The target is a bacterial DUF4160 domain-containing protein: MKATLRYFSKNRIQGRYVVELSIHEVAESRKYPDGIKYGLICRDLGTGDYVLMDNHHPKGPHVHVNDTEFTYDYVSDDQLIEDFKMLVLKELGLKL

The starting binder is a nanobody (VHH), numbered sequentially along its chain: EVQLVESGGGLVKPGGSLRLSCAASGRTSDFYVMAWFRQAPGKEREFVSAIYIDGRTKYADSVKGRFTISRDNAKNSLYLQMNSLRAEDTAVYYCAATDNLRRPYRPESFDYWGQGTLVTVSS

Predicted starting complex, target first:
């Protein structure tokens, strides 16, 4: 699968949080009907709590907030990032 | 058990205003999205407005500029200020809430629903 990088960021914040954002453009397919492949994670190394958003095969688009999981509707990169920031602030207390 | 209870409906003349409220109970009010839908007789429920827990809002085109959604997380409440009401706004208005981030204009995206409050706009 040929992928074109749209966005990538990896940071360690306050010596405590690991944040990685990865968004690639990919060919539209049954596995990636929106033509995008993404993985966004923030992990609080102090508590073990985390927020994960990805759409990788075989599970498809989903969100993890610790032990809670739900499906996700991609709209745009901007909304994906805003939704991720919202979850990180709400669930981990970190403003990105 | 989560419960959503709407209030504030009534009869109002065209051009008038109403403020709808929705009280949530049965858990802490940290739903990711809360929304108002409405349903006129013989029609499907249609999206009116949504508000995310971070304050982002969405509005149906038919109500933009006339309706304002807000939420008070401390009071576990959702509000809809409806100004410049028109006859086509006549409907039962439903409060809805969810802990997912599916598209907010689809009723299927919402896990919890109130029983509705009637708004009648008539001369």
């Amino acid at each position: 699968m040929k992928a074109t990088l749209r966005y990538f960021s990896k940071n360690r914040i306050q010596g405590r949080y690991v944040v990685e954002l990865s968004i690639h453009e990919v060919a539209e397919s049954r596995k990636y009907p929106d033509g995008i492949k993404y993985g966004l994670i923030c992990r609080d190394l102090g508590t073990g709590d985390y927020v994960l958003m990805d759409n990788h095969h075989p599970k498809g688009p989903h969100v993890h907030v610790n032990d809670t999981e739900f499906t996700y509707d991609y709209v745009s990169d901007d909304q994906l990032i805003e939704d991720f920031k919202m979850l990180v602030l709400k669930e981990l207390g970190l403003k990105l | 058990e989560v419960q959503l209870v709407e209030s504030g409906g009534g009869l109002v003349k065209p051009g008038g205003s109403l403020r709808l409220s929705c009280a949530a109970s049965g858990r802490t009010s940290d739903f990711y999205v809360m929304a108002w839908f409405r349903q006129a007789p013989g029609k499907e429920r249609e999206f009116v407005s949504a508000i995310y827990i971070d304050g982002r809002t969405k509005y149906a085109d038919s109500v933009k500029g006339r309706f304002t959604i807000s939420r008070d997380n401390a009071k576990n409440s959702l509000y809809l200020q409806m100004n410049s009401l028109r006859a086509e706004d006549t409907a039962v208005y439903y409060c809805a809430a969810t802990d997912n981030l599916r598209r907010p204009y689809r009723p299927e995206s919402f896990d919890y629903w109130g029983q509705g409050t009637l708004v009648t706009v008539s001369s």

All structures and binding effects here are model predictions, and experiments might show otherwise.

The first candidate carries R103->Y in CDR3: a far worse binder by prediction. In the starting design, binder R103 lies against target D73 and also forms a backbone hydrogen bond with it. The tyrosine variant cannot be placed reliably on the target, so there are no new contacts to explain the loss. The starting design remains the baseline.

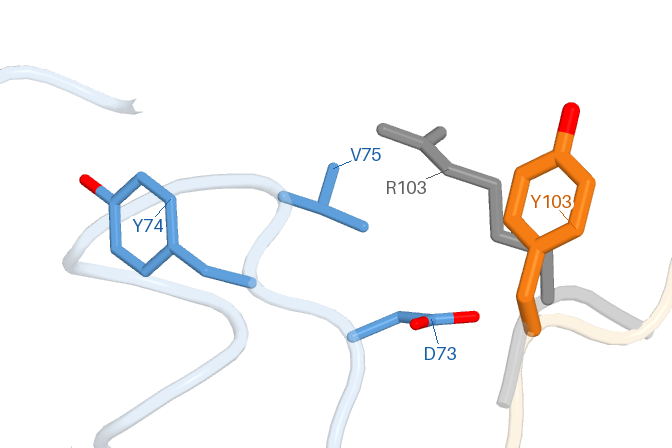
R103->Y overlaid on the earlier pose, with the old side chain gray, the new one orange, and target D73, Y74 and V75 blue. In every panel, a dashed line is a polar contact in that particular model; some don't hold up in repeat predictions, and the text doesn't count them.

For binding to the target, the CDR3 edit D99->N is predicted to be beneficial. Aspartate and asparagine both only graze target F70, so the contacts do not account for the gain. Removing a negative charge at almost constant size may suit a site that has several acidic residues. The edit is carried into the baseline.

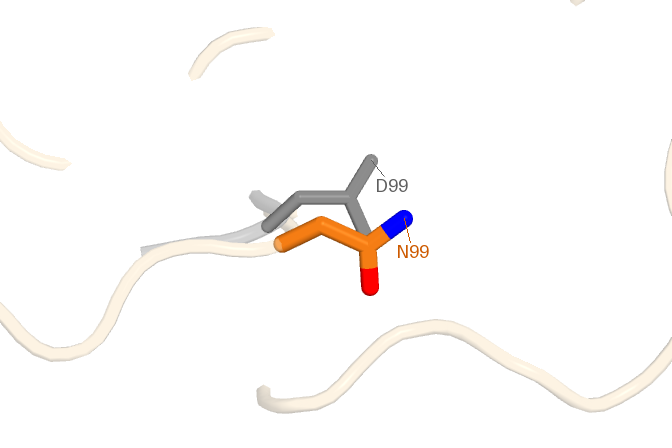
Close-up of the binder edit D99->N, with no target residue near enough to be drawn.

Should D30->G be adopted in CDR1, the target is expected to be held about equally tightly. Binder D30 forms a salt bridge with target K90 in the starting design, but in the present baseline the two hardly meet, and glycine is similarly peripheral. The carboxylate appears to contribute little. The baseline keeps D30.

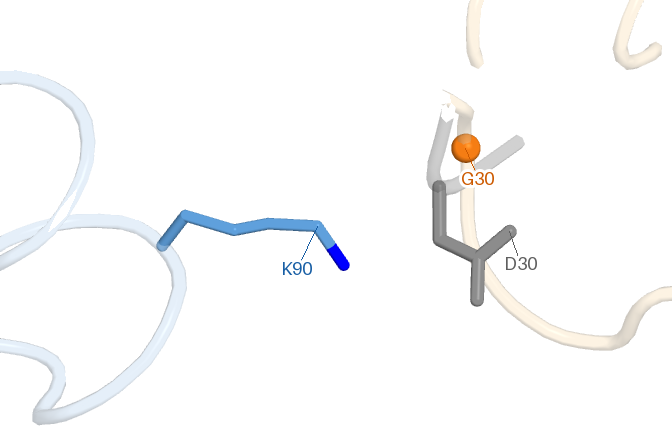
The edit D30->G beside target K90.

The expectation is that Y32->D, in CDR1, greatly weakens binding. Binder Y32 rests on target F70, M86 and L87 and hydrogen-bonds to target E91, whereas the aspartate variant has no dependable binding mode. A short, charged side chain probably cannot cover this hydrophobic patch and may also repel E91. The edit is not retained.

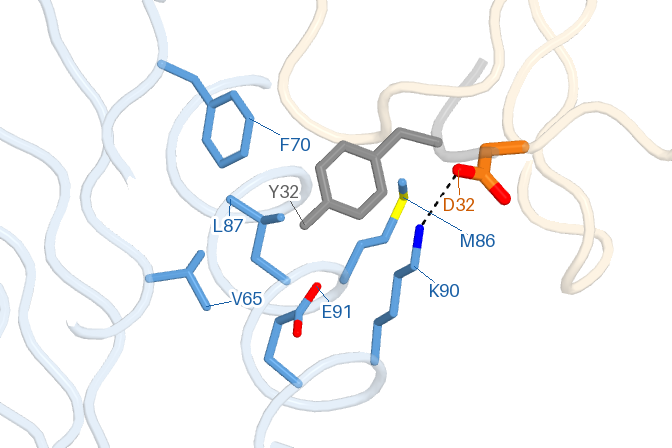
Y32->D among target V65, F70, M86, L87, K90 and E91.

Next is R56->K in CDR2: a much poorer binder in the model. Binder R56 lies along target E82 and forms a salt bridge with target D83. Lysine preserves the charge, yet the arrangement of the complex becomes uncertain. This suggests that the acidic pair needs the reach or the broad hydrogen-bonding surface of the guanidinium group. Arginine stays.

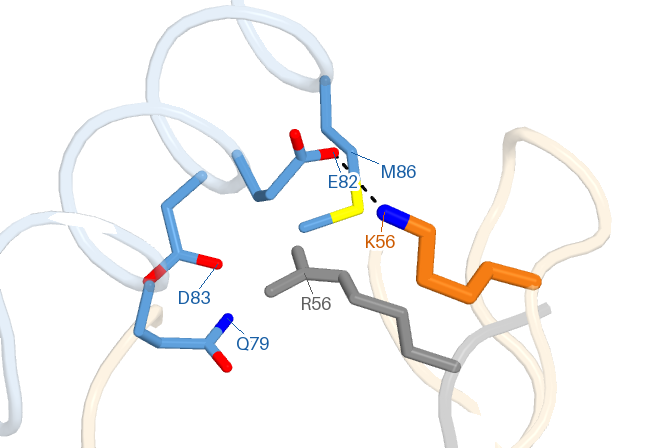
R56->K with target Q79, E82, D83 and M86.

In terms of computed binding, the CDR2 edit D54->L is strongly detrimental. Binder D54 sits against target M86, a seemingly suitable partner for leucine, but the candidate yields no well-defined complex. The contact does not explain this result; aspartate may help shape the CDR2 turn or suit a partly exposed position. The baseline is unchanged.

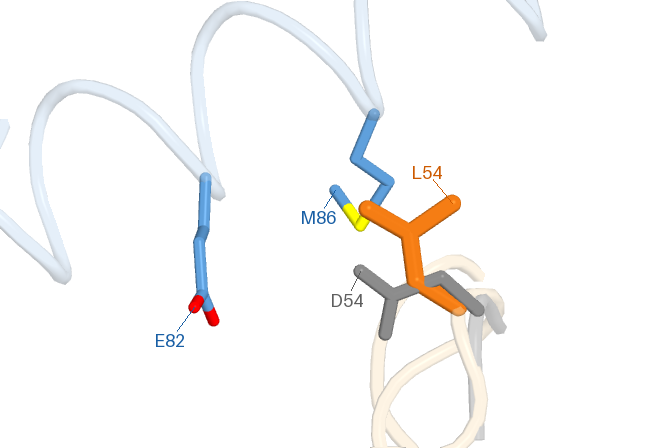
D54->L overlaid on the earlier pose, near target E82 and M86.

With I53->S in CDR2, the modelled hold on the target is about as tight as before. Binder I53 packs against target M86 and K90, while the smaller, polar serine scarcely reaches either. The lost packing has no clear cost, which implies that isoleucine gains little from it. Serine is not carried forward.

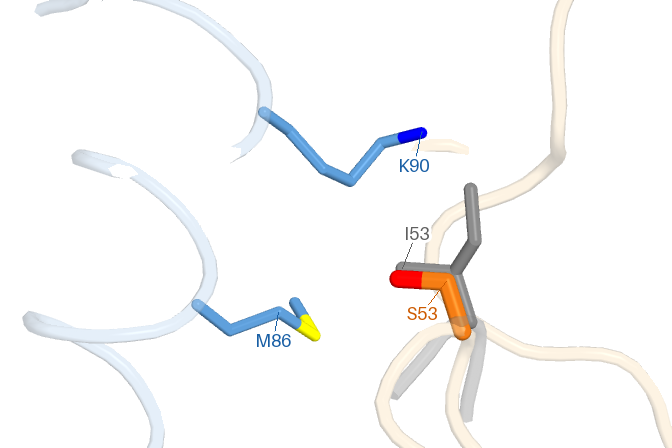
I53->S facing target M86 and K90.

The prediction is that I53->L, at the same position, strengthens binding. Leucine packs against target M86 and K90 just as isoleucine does, so the contact partners alone do not explain the difference. Moving the branch point farther from the backbone may give a better fit to the methionine and the aliphatic stem of the lysine. L53 joins N99 in the baseline.

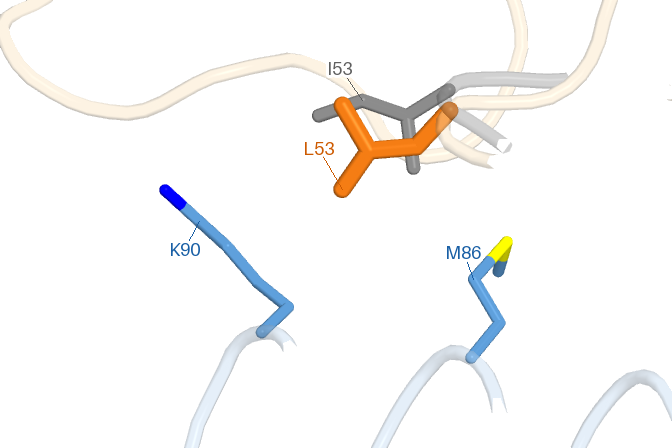
I53->L facing target M86 and K90.

The following candidate has Y32->L in CDR1: a worse predicted binder. Leucine keeps the contact with target L87 and packs against target K90, but gives up the tyrosine's packing with target F70 and M86 and its hydrogen bond to E91. The salt bridge between binder D30 and target K90, present in this baseline, also disappears. Hydrophobicity alone seems unable to replace the long ring and its hydroxyl, and Y32 is kept.

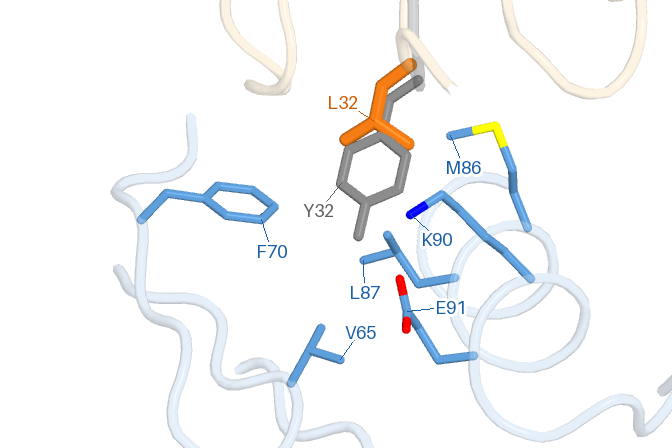
Y32->L among target V65, F70, M86, L87, K90 and E91.

For predicted affinity, the CDR1 edit S29->K is essentially neutral. Binder S29 just brushes target K90, and the lysine that replaces it makes no persistent contact with the target. The position appears to lie at the rim of the interface, where a flexible charged side chain can point into solvent. The baseline retains serine.

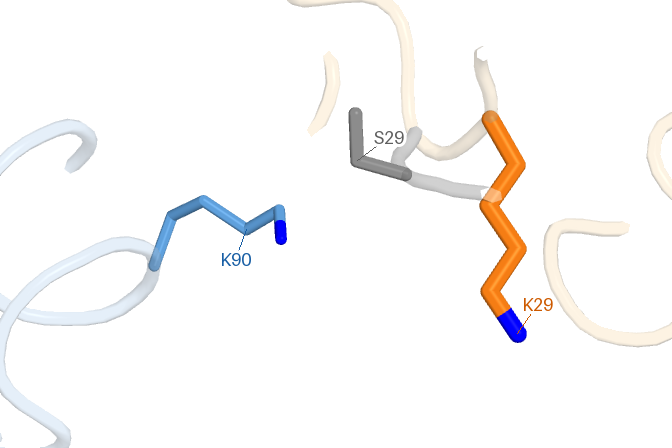
The edit S29->K near target K90.

If Y32->E is adopted in CDR1, the target is expected to be held far more weakly. The edit removes the ring that covers target F70, M86 and L87, and no trustworthy placement of the binder remains. Although longer than aspartate, glutamate presumably has the same difficulty, bringing a negative charge to a nonpolar patch beside target E91. It is discarded.

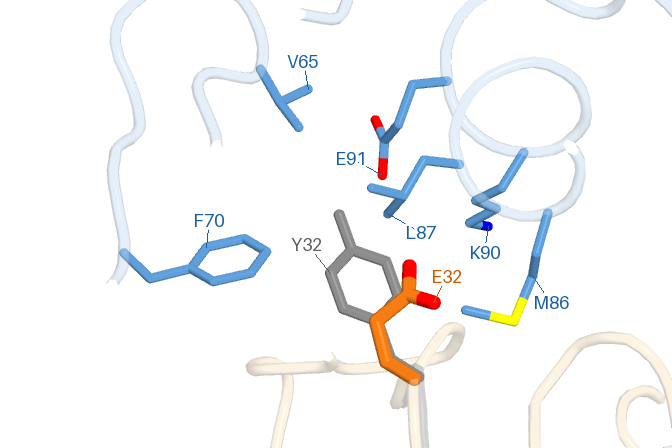
Y32->E overlaid on the earlier pose, with target V65, F70, M86, L87, K90 and E91.

The model suggests that K58->E, in CDR2, weakens binding. Both side chains make only marginal contact with target Q79, so no lost interaction accounts for the decline. A longer-range electrostatic effect is plausible, since the charge reversal takes place near a helical surface bearing target E82 and D83. Lysine remains in the baseline.

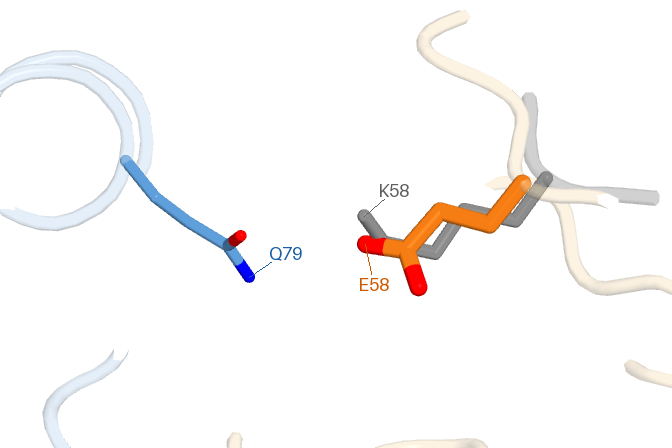
The edit K58->E beside target Q79.

Another candidate introduces L101->W in CDR3: a far worse binder as computed. Binder L101 nestles among target F70, Y72, D83, M86 and L87, where strand, loop and helix come together. With tryptophan, the binder finds no convincing position on the target. The indole is probably too bulky for the space that leucine fills, and the edit is dropped.

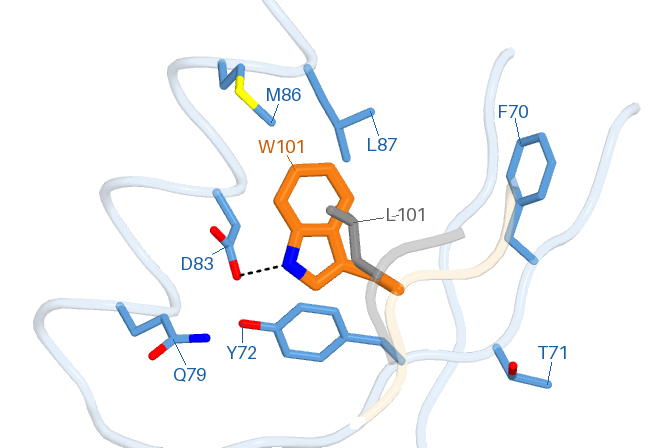
L101->W with target F70, T71, Y72, Q79, D83, M86 and L87.

For modelled binding, D54->L, now made beside L53 in CDR2, is again highly detrimental. In this baseline, binder D54 contacts target M86 and lies close to the like charge of target E82. Leucine would remove that repulsion, but the complex is once more poorly defined. The repeated result hints at a role for aspartate that its target contacts do not reveal, and D54 stays.

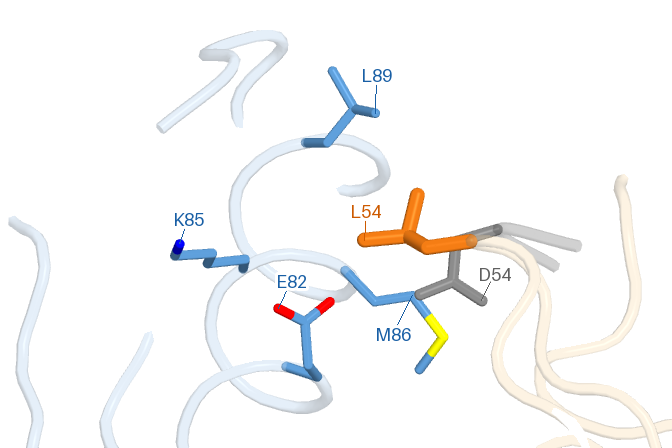
D54->L with target E82, K85, M86 and L89.

Should N100->I be made in CDR3, the predicted hold on the target becomes much weaker. Binder N100 leans on target F70. Isoleucine might seem a good match for an aromatic ring, but this variant has no reliable bound arrangement. One possibility is that a beta-branched residue distorts the loop that presents the neighbouring binder L101. Asparagine is retained.

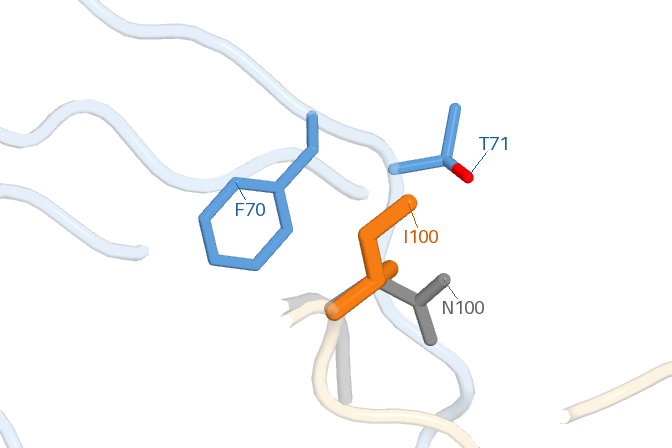
N100->I next to target F70 and T71.

The calculation indicates that R56->K, repeated in the CDR2 that now contains L53, sharply weakens binding. Arginine still packs against target E82 and pairs with target D83, and the lysine variant again cannot be positioned with confidence. In both backgrounds, positive charge alone appears insufficient. The baseline does not change.

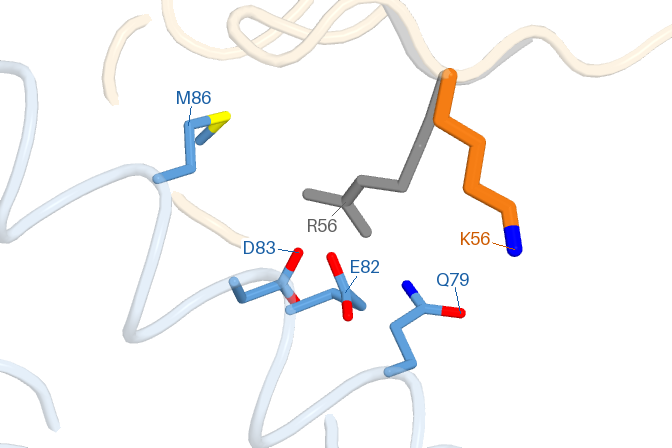
R56->K overlaid on the earlier pose, with target Q79, E82, D83 and M86.

At the same position comes R56->Y: a much worse binder by prediction. Tyrosine offers a flat surface that could in principle lie on target E82, but it cannot replace the salt bridge to target D83, and no credible complex emerges. Together with the lysine results, this suggests that both the charge and the shape of arginine matter. R56 is kept.

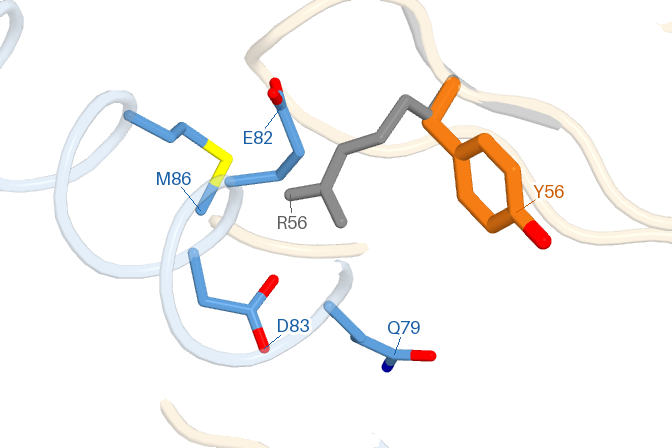
R56->Y overlaid on the earlier pose, with target Q79, E82, D83 and M86.

For binding to the target, the CDR3 edit R103->Y, now on the baseline carrying L53 and N99, is predicted to be beneficial. Tyrosine preserves the packing and backbone hydrogen bond that arginine makes with target D73. It also packs against target V75 and hydrogen-bonds to the backbone of target Y74, gains that apparently outweigh losing the salt bridge between binder D30 and target K90. The same edit fares far worse in the starting design, so its value seems to depend on D99->N, I53->L or both, although no candidate separates their roles. The edit is adopted.

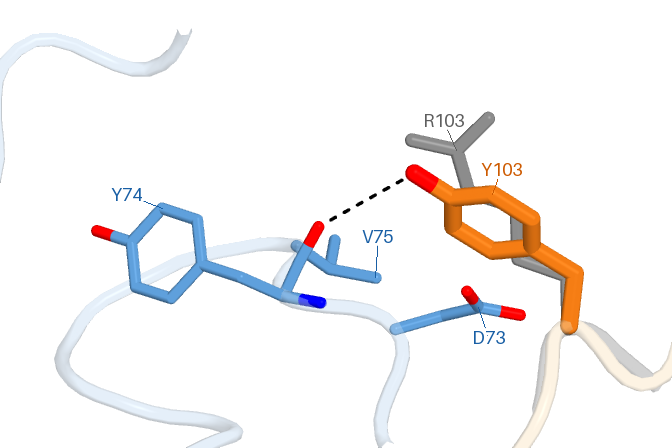
R103->Y alongside target D73, Y74 and V75.

The best design of the series combines I53->L, D99->N and R103->Y, and is predicted to bind far better than the starting design, with a confidently modelled interface: EVQLVESGGGLVKPGGSLRLSCAASGRTSDFYVMAWFRQAPGKEREFVSAIYLDGRTKYADSVKGRFTISRDNAKNSLYLQMNSLRAEDTAVYYCAATNNLRYPYRPESFDYWGQGTLVTVSS

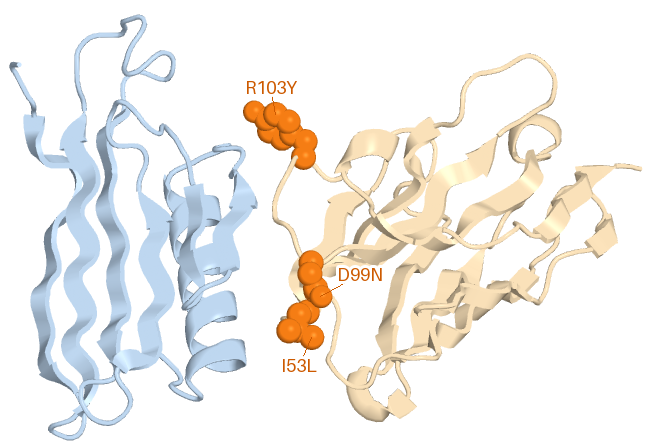
The whole final complex, with the target pale blue, the binder pale orange, and the side chains that differ from the start as orange spheres.

The predictions favor a binder that covers the hydrophobic patch of target F70, M86 and L87 with closely fitted side chains. At binder position 32 this means tyrosine, whose ring spans the patch while its hydroxyl can reach target E91. At binder position 101 it means a medium-sized aliphatic residue, leucine, with N100 beside it. Leucine is also preferred to isoleucine at binder position 53, against target M86 and K90.

Around this patch, the predictions favor arginine at binder position 56 for target E82 and D83, and lysine over glutamate at position 58. In the final complex, binder K58 and Y52 both hydrogen-bond to target Q79. Binder D54 is preferred to leucine despite the nearby like charge, and neutral N99 is preferred to aspartate. With binder L53 and N99 in place, tyrosine at position 103 engages the target loop from D73 to V75. Binder positions 29 and 30 tolerate the edits tried.

The changes to avoid, according to the model, are an acidic residue or leucine at binder position 32, lysine or tyrosine at 56, charge reversal at 58, added bulk at 101, and branched hydrophobic replacements for D54 or N100, even though both face nonpolar target side chains.